# Shaping a minibinder against an NlpC/P60 domain

A cysteine, the hallmark of the NlpC/P60 family, lies in the site considered here. The target is an NlpC/P60 domain-containing protein from Flavobacteriales, and its partner is a helical minibinder of 72 residues.

Target sequence: MRKIVLYTLLIFFITSCSSSKKVVSSSTKNTEISVADKIVWTAVTYKGTPYKYGGTTKKGMDCSGLIYTSFKQRGVAIPRVSYVMAKEGFKISLNEVQRGDLLFFSTSKSRRGINHVGLITSVDGEIKFIHATTSKGVKISSLSENYWKNAFVRAKRVL

Starting binder: QMEEEFKKMSPEERKVFVGMAVEGVDDYEFDKRNGIKVRPDFEKDLREIIKILAKYGIDPDLVKHGEKLFAQ

Computed backbone of the complex, before any changes:
Amino acid sequence: MRKIVLYTLLIFFITSCSSSKKVVSSSTKNTEISVADKIVWTAVTYKGTPYKYGGTTKKGMDCSGLIYTSFKQRGVAIPRVSYVMAKEGFKISLNEVQRGDLLFFSTSKSRRGINHVGLITSVDGEIKFIHATTSKGVKISSLSENYWKNAFVRAKRVL
Amino acid sequence: QMEEEFKKMSPEERKVFVGMAVEGVDDYEFDKRNGIKVRPDFEKDLREIIKILAKYGIDPDLVKHGEKLFAQ
Repeated sequence: MRKIVLYTLLIFFITSCSSSKKVVSSSTKNTEISVADKIVWTAVTYKGTPYKYGGTTKKGMDCSGLIYTSFKQRGVAIPRVSYVMAKEGFKISLNEVQRGDLLFFSTSKSRRGINHVGLITSVDGEIKFIHATTSKGVKISSLSENYWKNAFVRAKRVL
Repeated sequence: QMEEEFKKMSPEERKVFVGMAVEGVDDYEFDKRNGIKVRPDFEKDLREIIKILAKYGIDPDLVKHGEKLFAQ
């Protein structure tokens, strides 16, 4: 009986630690989780998904496929291709971006125009975003990295 | 197999296919330019996409770009 009570208290203490997940929500004062937070959380569940042309599943995703699928799973329509996505919403300066905003990039030297997209996950100290990469699959990168800083074109708020 | 799916696409679906092909080819270029090793299965998929576009006479500038990258 004493050992059972101790195990019950340990389980309850561990579950108390998991309550910190509620603090991750950016809209804590309203007690409602924003659609932007739900979309970012959805995208994060795809971390480690390999890159696949045209992919929209855990078996493989391309850059716009990650964003498209994460929006769609939360009931929000967005275009399938990054340069069409970039026409949605309104431009946001990097000083004003927030979790759930989109970052658009141009990754080709010989071709112009937007061809890559990421979803901002954090602005604490630096701008971090989740995106599908060809070499590492779905990962979080920082806009302070030279690769992405040099490729950056614009930020958009579509939510 | 990818070509069989491409044959069934509407004109609107083919525009999306080409848009995704642009993203893939440009990401391949980015990786090569920055010394990032490209996965063999990803390169295989891109080579097949470029063959399809070439066969159907779609976006010849993208086809030329992809073929140039593959030759490097």

All structures and binding effects are computed rather than measured, and may be mistaken. Each variant adds a mutation to the incumbent, the best binder so far.

## F30L

Can leucine replace the phenylalanine at position 30 in the binder's helix 2?

Result: The calculation disfavors it. F30 rests against target T107, Y147 and W148, whereas the leucine variant cannot be placed reliably. A flat ring probably suits this aromatic patch better than a branched chain. F30 stays.

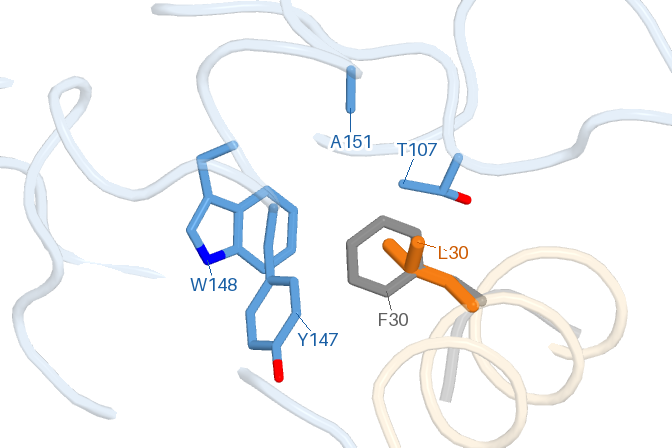
F30L laid onto the earlier pose, with the old side chain gray, the new one orange, and target T107, Y147, W148 and A151 blue. Throughout, dashed lines are the polar contacts of just the one model drawn; the description keeps to bonds found in a majority of the models.

## N34H

What happens when histidine replaces asparagine farther along helix 2?

Result: The mutation is strongly favored by the calculation. Both residues lie against target Y147, but histidine's ring may meet the tyrosine more fully. Binder D31 gains a hydrogen bond to the target's S135 backbone, while binder D27 gains packing against target H116 and loses its hydrogen bond to Y51. N34H is carried forward.

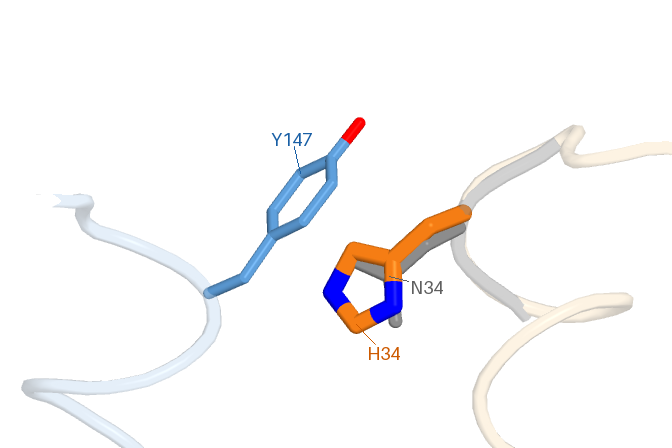
N34H beside target Y147.

## F30H

How does histidine fare at binder position 30?

Result: It is predicted to destabilize the complex greatly. Phenylalanine's contacts with target T107, Y147 and W148 give way to an uncertain binding arrangement. Together with leucine, this suggests that the patch wants a side chain both aromatic and hydrophobic. The incumbent stands.

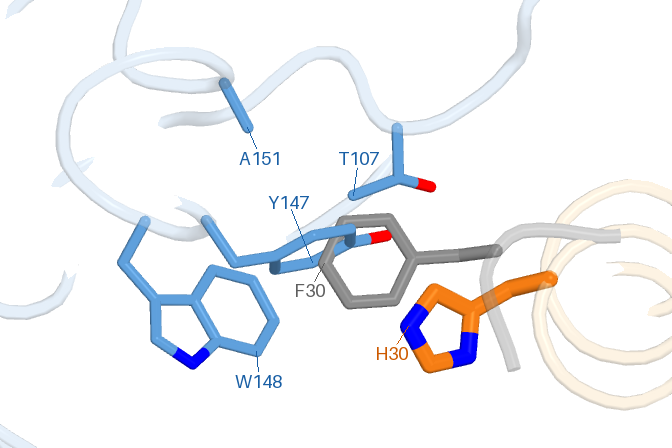
F30H with target T107, Y147, W148 and A151.

## E23D

What does shortening this helix 2 glutamate by one carbon do?

Result: The calculation strongly disfavors the change. E23 touches target C63 and N115 and hydrogen-bonds to S64 and to both the side chain and backbone of S82, despite the nearby negative charge of target D62. The aspartate variant has no dependable placement, perhaps because its carboxylate cannot reach the serines. E23 remains.

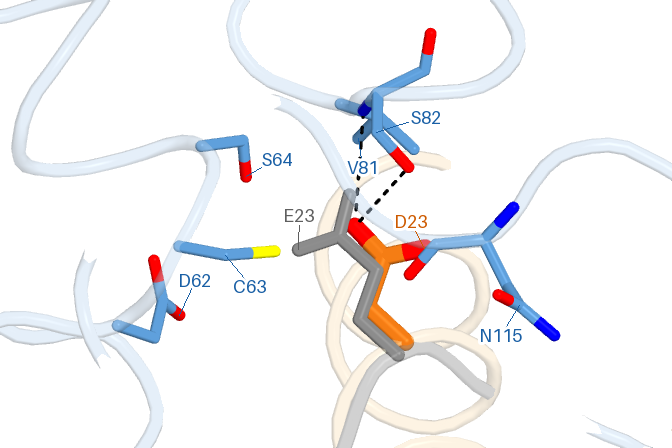
E23D among target D62, C63, S64, S82 and N115.

## G19Q

Does binder position 19, also in helix 2, prefer glycine or glutamine?

Result: Glutamine is heavily disfavored by the calculation. G19 only grazes target V81 and Y83, and the variant yields no convincing complex. There may be too little room for a long side chain, and glycine is kept.

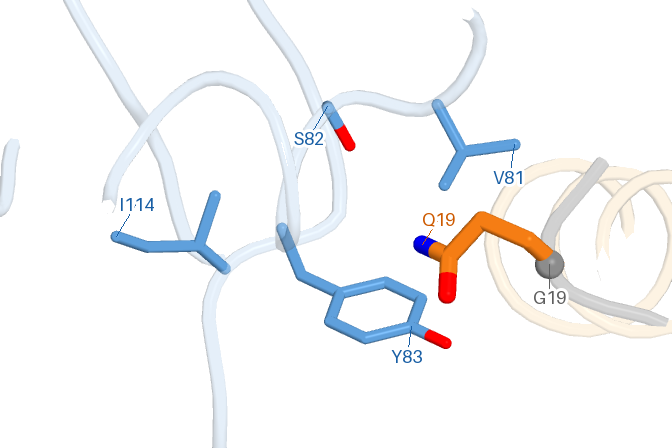
G19Q laid onto the earlier pose, near target V81, S82, Y83 and I114.

## D31T

Can threonine stand in for this helix 2 aspartate?

Result: A large destabilization is predicted. D31 hydrogen-bonds to target T134 and the S135 backbone, while the threonine variant's position on the target is unresolved. A single hydroxyl on a branched side chain probably cannot reproduce the carboxylate's bonds. D31 stays.

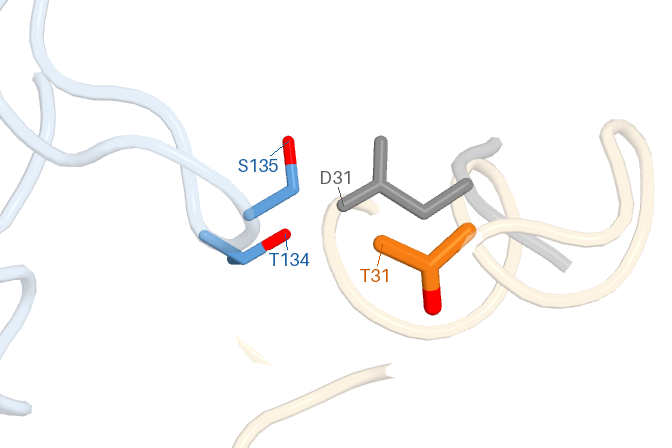
D31T beside target T134 and S135.

## D26G

What follows from removing the side chain at position 26 of helix 2?

Result: The mutation is predicted to stabilize the complex. D26 contacts target S108 and N115, with a hydrogen bond to N115 and a salt bridge to R111. G26 exchanges all this for a backbone hydrogen bond to target T107.

Elsewhere, the binder's A21 backbone bonds to target Y53, and binder V22 and E23 gain packing against target Y83 and S82, respectively. Binder D31 loses its bond to target S135, and binder H65 its packing against target R111. Glycine may let the helix settle more comfortably. D26G joins N34H in the incumbent.

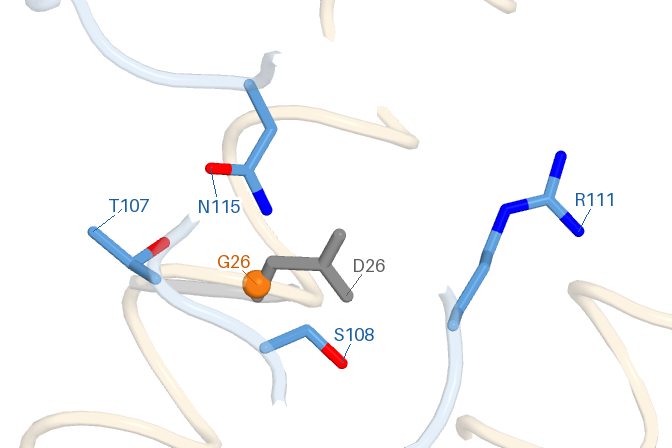
D26G with target T107, S108, R111 and N115.

## G26T

How does threonine compare with the new glycine?

Result: It is disfavored by the calculation. T26 keeps the backbone bond to target T107, adds a side-chain bond to it and touches S108 and N115. However, the contacts just gained by binder A21, V22 and E23 disappear. A side chain here seems to gain local contacts at the expense of the wider fit. G26 is retained.

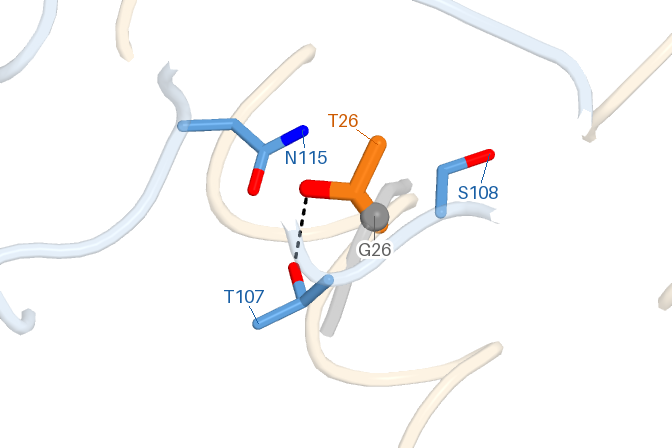
G26T with target T107, S108 and N115.

## E23L

What if the binder's glutamate at 23 becomes a neutral leucine?

Result: The complex is predicted to be much less stable, and no reliable binding geometry emerges. Leucine would remove any repulsion from target D62, but it cannot make glutamate's hydrogen bonds to target S64 and S82, which probably matter more. The incumbent is unchanged.

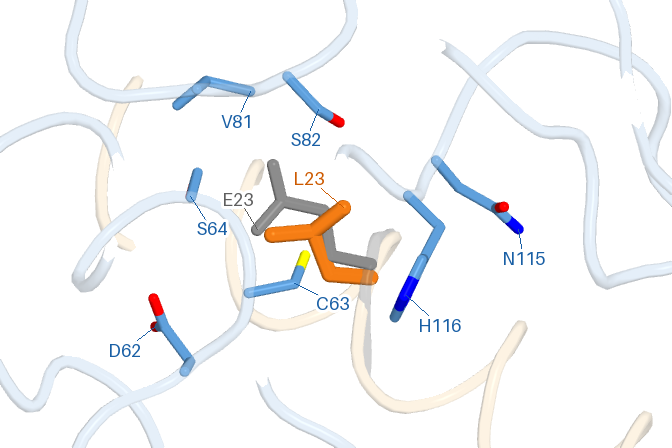
E23L laid onto the earlier pose, among target D62, C63, S64, S82 and H116.

## E29Q

Is an amide preferable to an acid at position 29 of helix 2?

Result: The calculation disfavors the amide. E29 hydrogen-bonds to target S108, S110 and the K109 backbone. Q29 lacks the S110 bond, although it adds packing against K109 and binder H65 gains packing against target S110. The missing bond, or the missing negative charge beside a lysine, may explain the result. E29 stays.

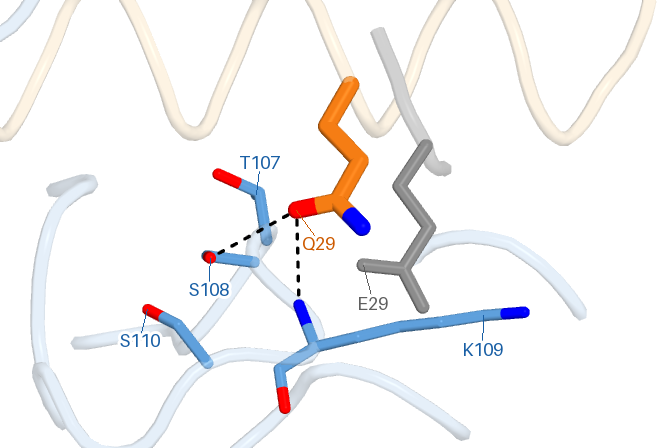
E29Q beside target T107, S108, K109 and S110.

## M20F

How does an aromatic ring fare in place of this helix 2 methionine?

Result: It is predicted to destabilize the complex. M20 lies against target Y53, G54 and R80, and F20 keeps only the last two. Target Y53 also loses its contacts with binder F17 and A21, backbone hydrogen bonds included, and meets binder F42 and L46 instead. The rigid ring may displace the tyrosine. M20 is kept.

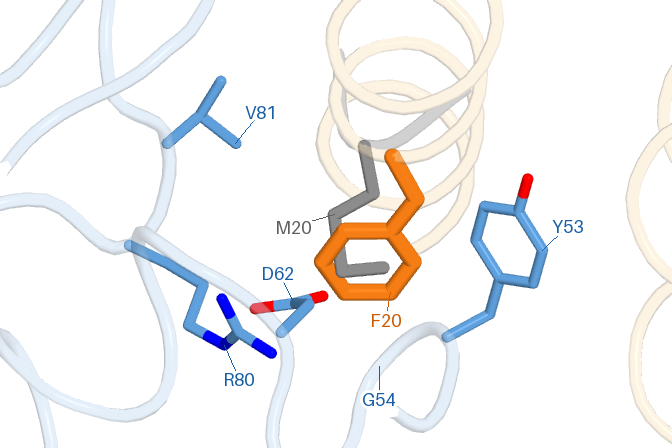
M20F with target Y53, G54, D62, R80 and V81.

## G26P

What does proline do at binder position 26?

Result: The calculation strongly disfavors it, and the binder cannot be positioned with confidence. Proline lacks an amide hydrogen and tends to kink helices, so it may disrupt the backbone through which G26 bonds to target T107. Glycine remains.

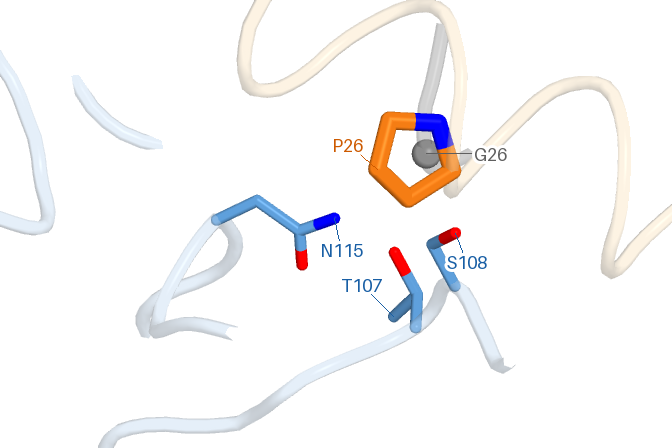
G26P laid onto the earlier pose, near target T107, S108 and N115.

## V22K

What is the effect of a positive charge at position 22 of helix 2?

Result: Destabilization is predicted. V22 leans on target Y83, whereas K22 loses that contact and approaches the positive target R111. Binder D59 also loses its salt bridge to that arginine. Charge repulsion is a plausible cause, and valine stays.

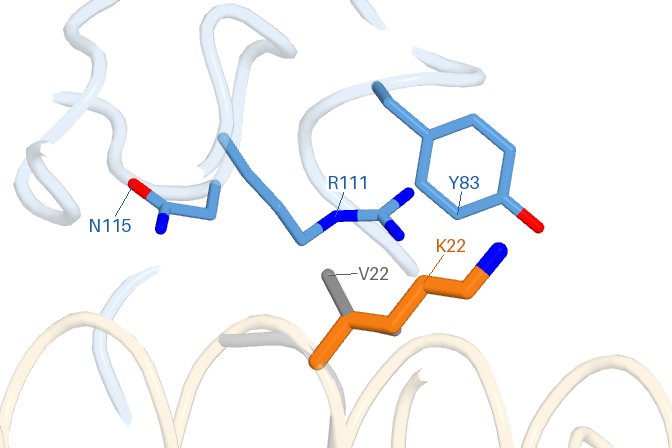
V22K with target Y83, R111 and N115.

## E29S

Can a small polar serine serve at binder position 29?

Result: This variant is disfavored by the calculation. Glutamate's hydrogen bonds to the target's S108–S110 loop vanish, leaving S29 just brushing T107 and K109. Binder L62 also loses contact with target R111. Serine is probably too short and, like glutamine, lacks the charge. The incumbent holds.

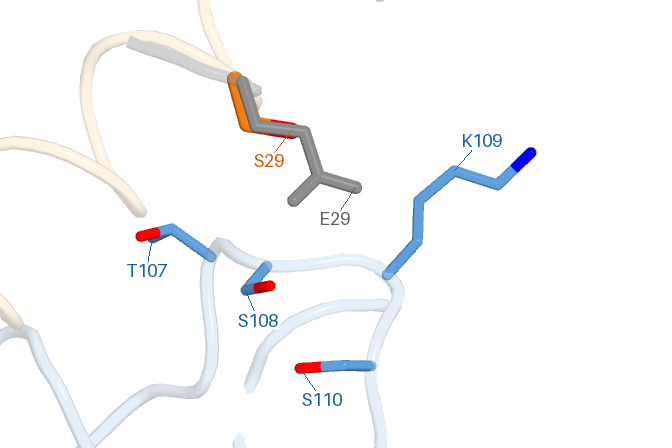
E29S beside target T107, S108, K109 and S110.

## F42V

What happens when this phenylalanine in the binder's helix 3 shrinks to valine?

Result: The mutation is predicted to stabilize the complex greatly. V42 contacts target Y51 and T134, just as F42 does. Binder D31 regains its bond to the target's S135 backbone, and binder V22 and H65 gain packing against target R111 and S110, respectively. Hydrogen bonds are lost from binder A21 to target Y53, and from binder E29 and H65 to target S110.

Valine may relieve crowding, but these mixed changes do not explain the size of the gain. F42V is carried forward.

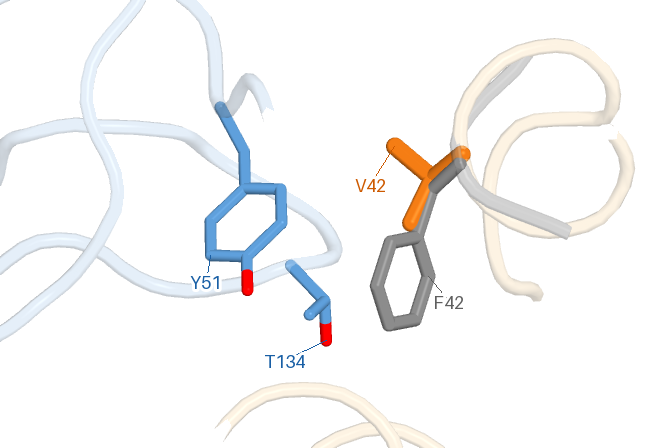
F42V with target Y51 and T134.

## M20N

How does a shorter, polar asparagine fare at binder position 20?

Result: Predicted stability is about the same. N20 keeps methionine's contact with target Y53 but loses G54 and R80. Phenylalanine does the reverse and is disfavored, which suggests that Y53 is the more important partner. The incumbent keeps M20.

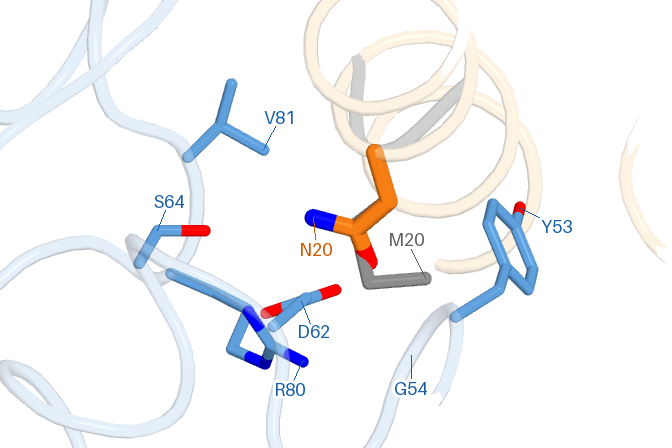
M20N with target Y53, G54, D62 and R80.

## E23L again

Does leucine at binder position 23 behave differently in the current incumbent?

Result: Once more, the calculation strongly disfavors it. The variant has no trustworthy placement, consistent with a continuing need for glutamate's hydrogen bonds to target S64 and S82. E23 is retained.

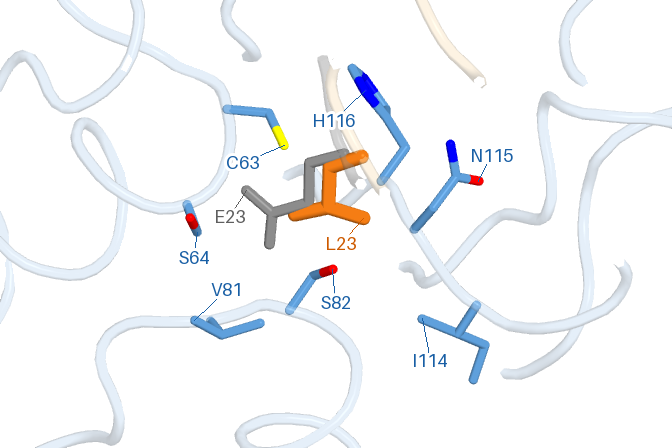
E23L laid onto the earlier pose, among target C63, S64, S82, N115 and H116.

## The final design and what the target wants

The best design is N34H+D26G+F42V. The calculation strongly favors it over the start and models its interface with confidence.

Final binder: QMEEEFKKMSPEERKVFVGMAVEGVGDYEFDKRHGIKVRPDVEKDLREIIKILAKYGIDPDLVKHGEKLFAQ

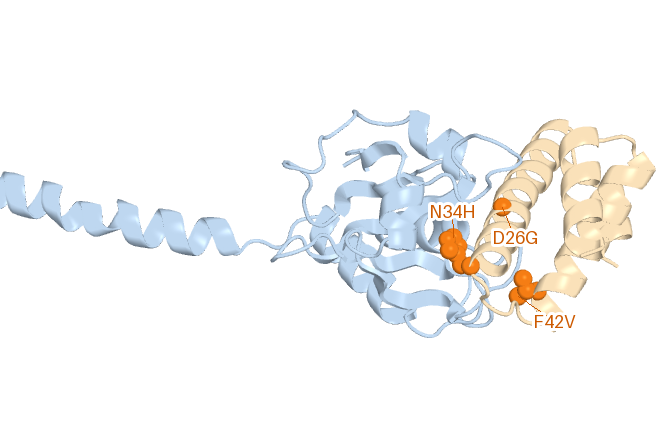
The final complex, with the target pale blue, the binder pale orange and the N34H+D26G+F42V positions as orange spheres.

The predictions favor an interface carried by the binder's helix 2. Glutamate at 23 reaches the target's serines beside C63, phenylalanine at 30 covers target Y147 and W148, and aspartate at 31 bonds to target T134 and S135. Glutamate at 29 engages the target's S108–S110 loop, and histidine is preferred to asparagine at binder position 34.

Elsewhere on the binder, they favor small residues: glycine at 19 and 26, and valine at 42 in helix 3. Position 20 accepts methionine or asparagine, both of which touch target Y53.

The predictions argue against a shorter or nonpolar residue at 23, leucine or histidine at 30, and loss of the acids at 29 and 31. They also disfavor phenylalanine at 20, lysine at 22 and proline at 26. Extra local contacts appear to help only when the rest of the helix can keep its fit.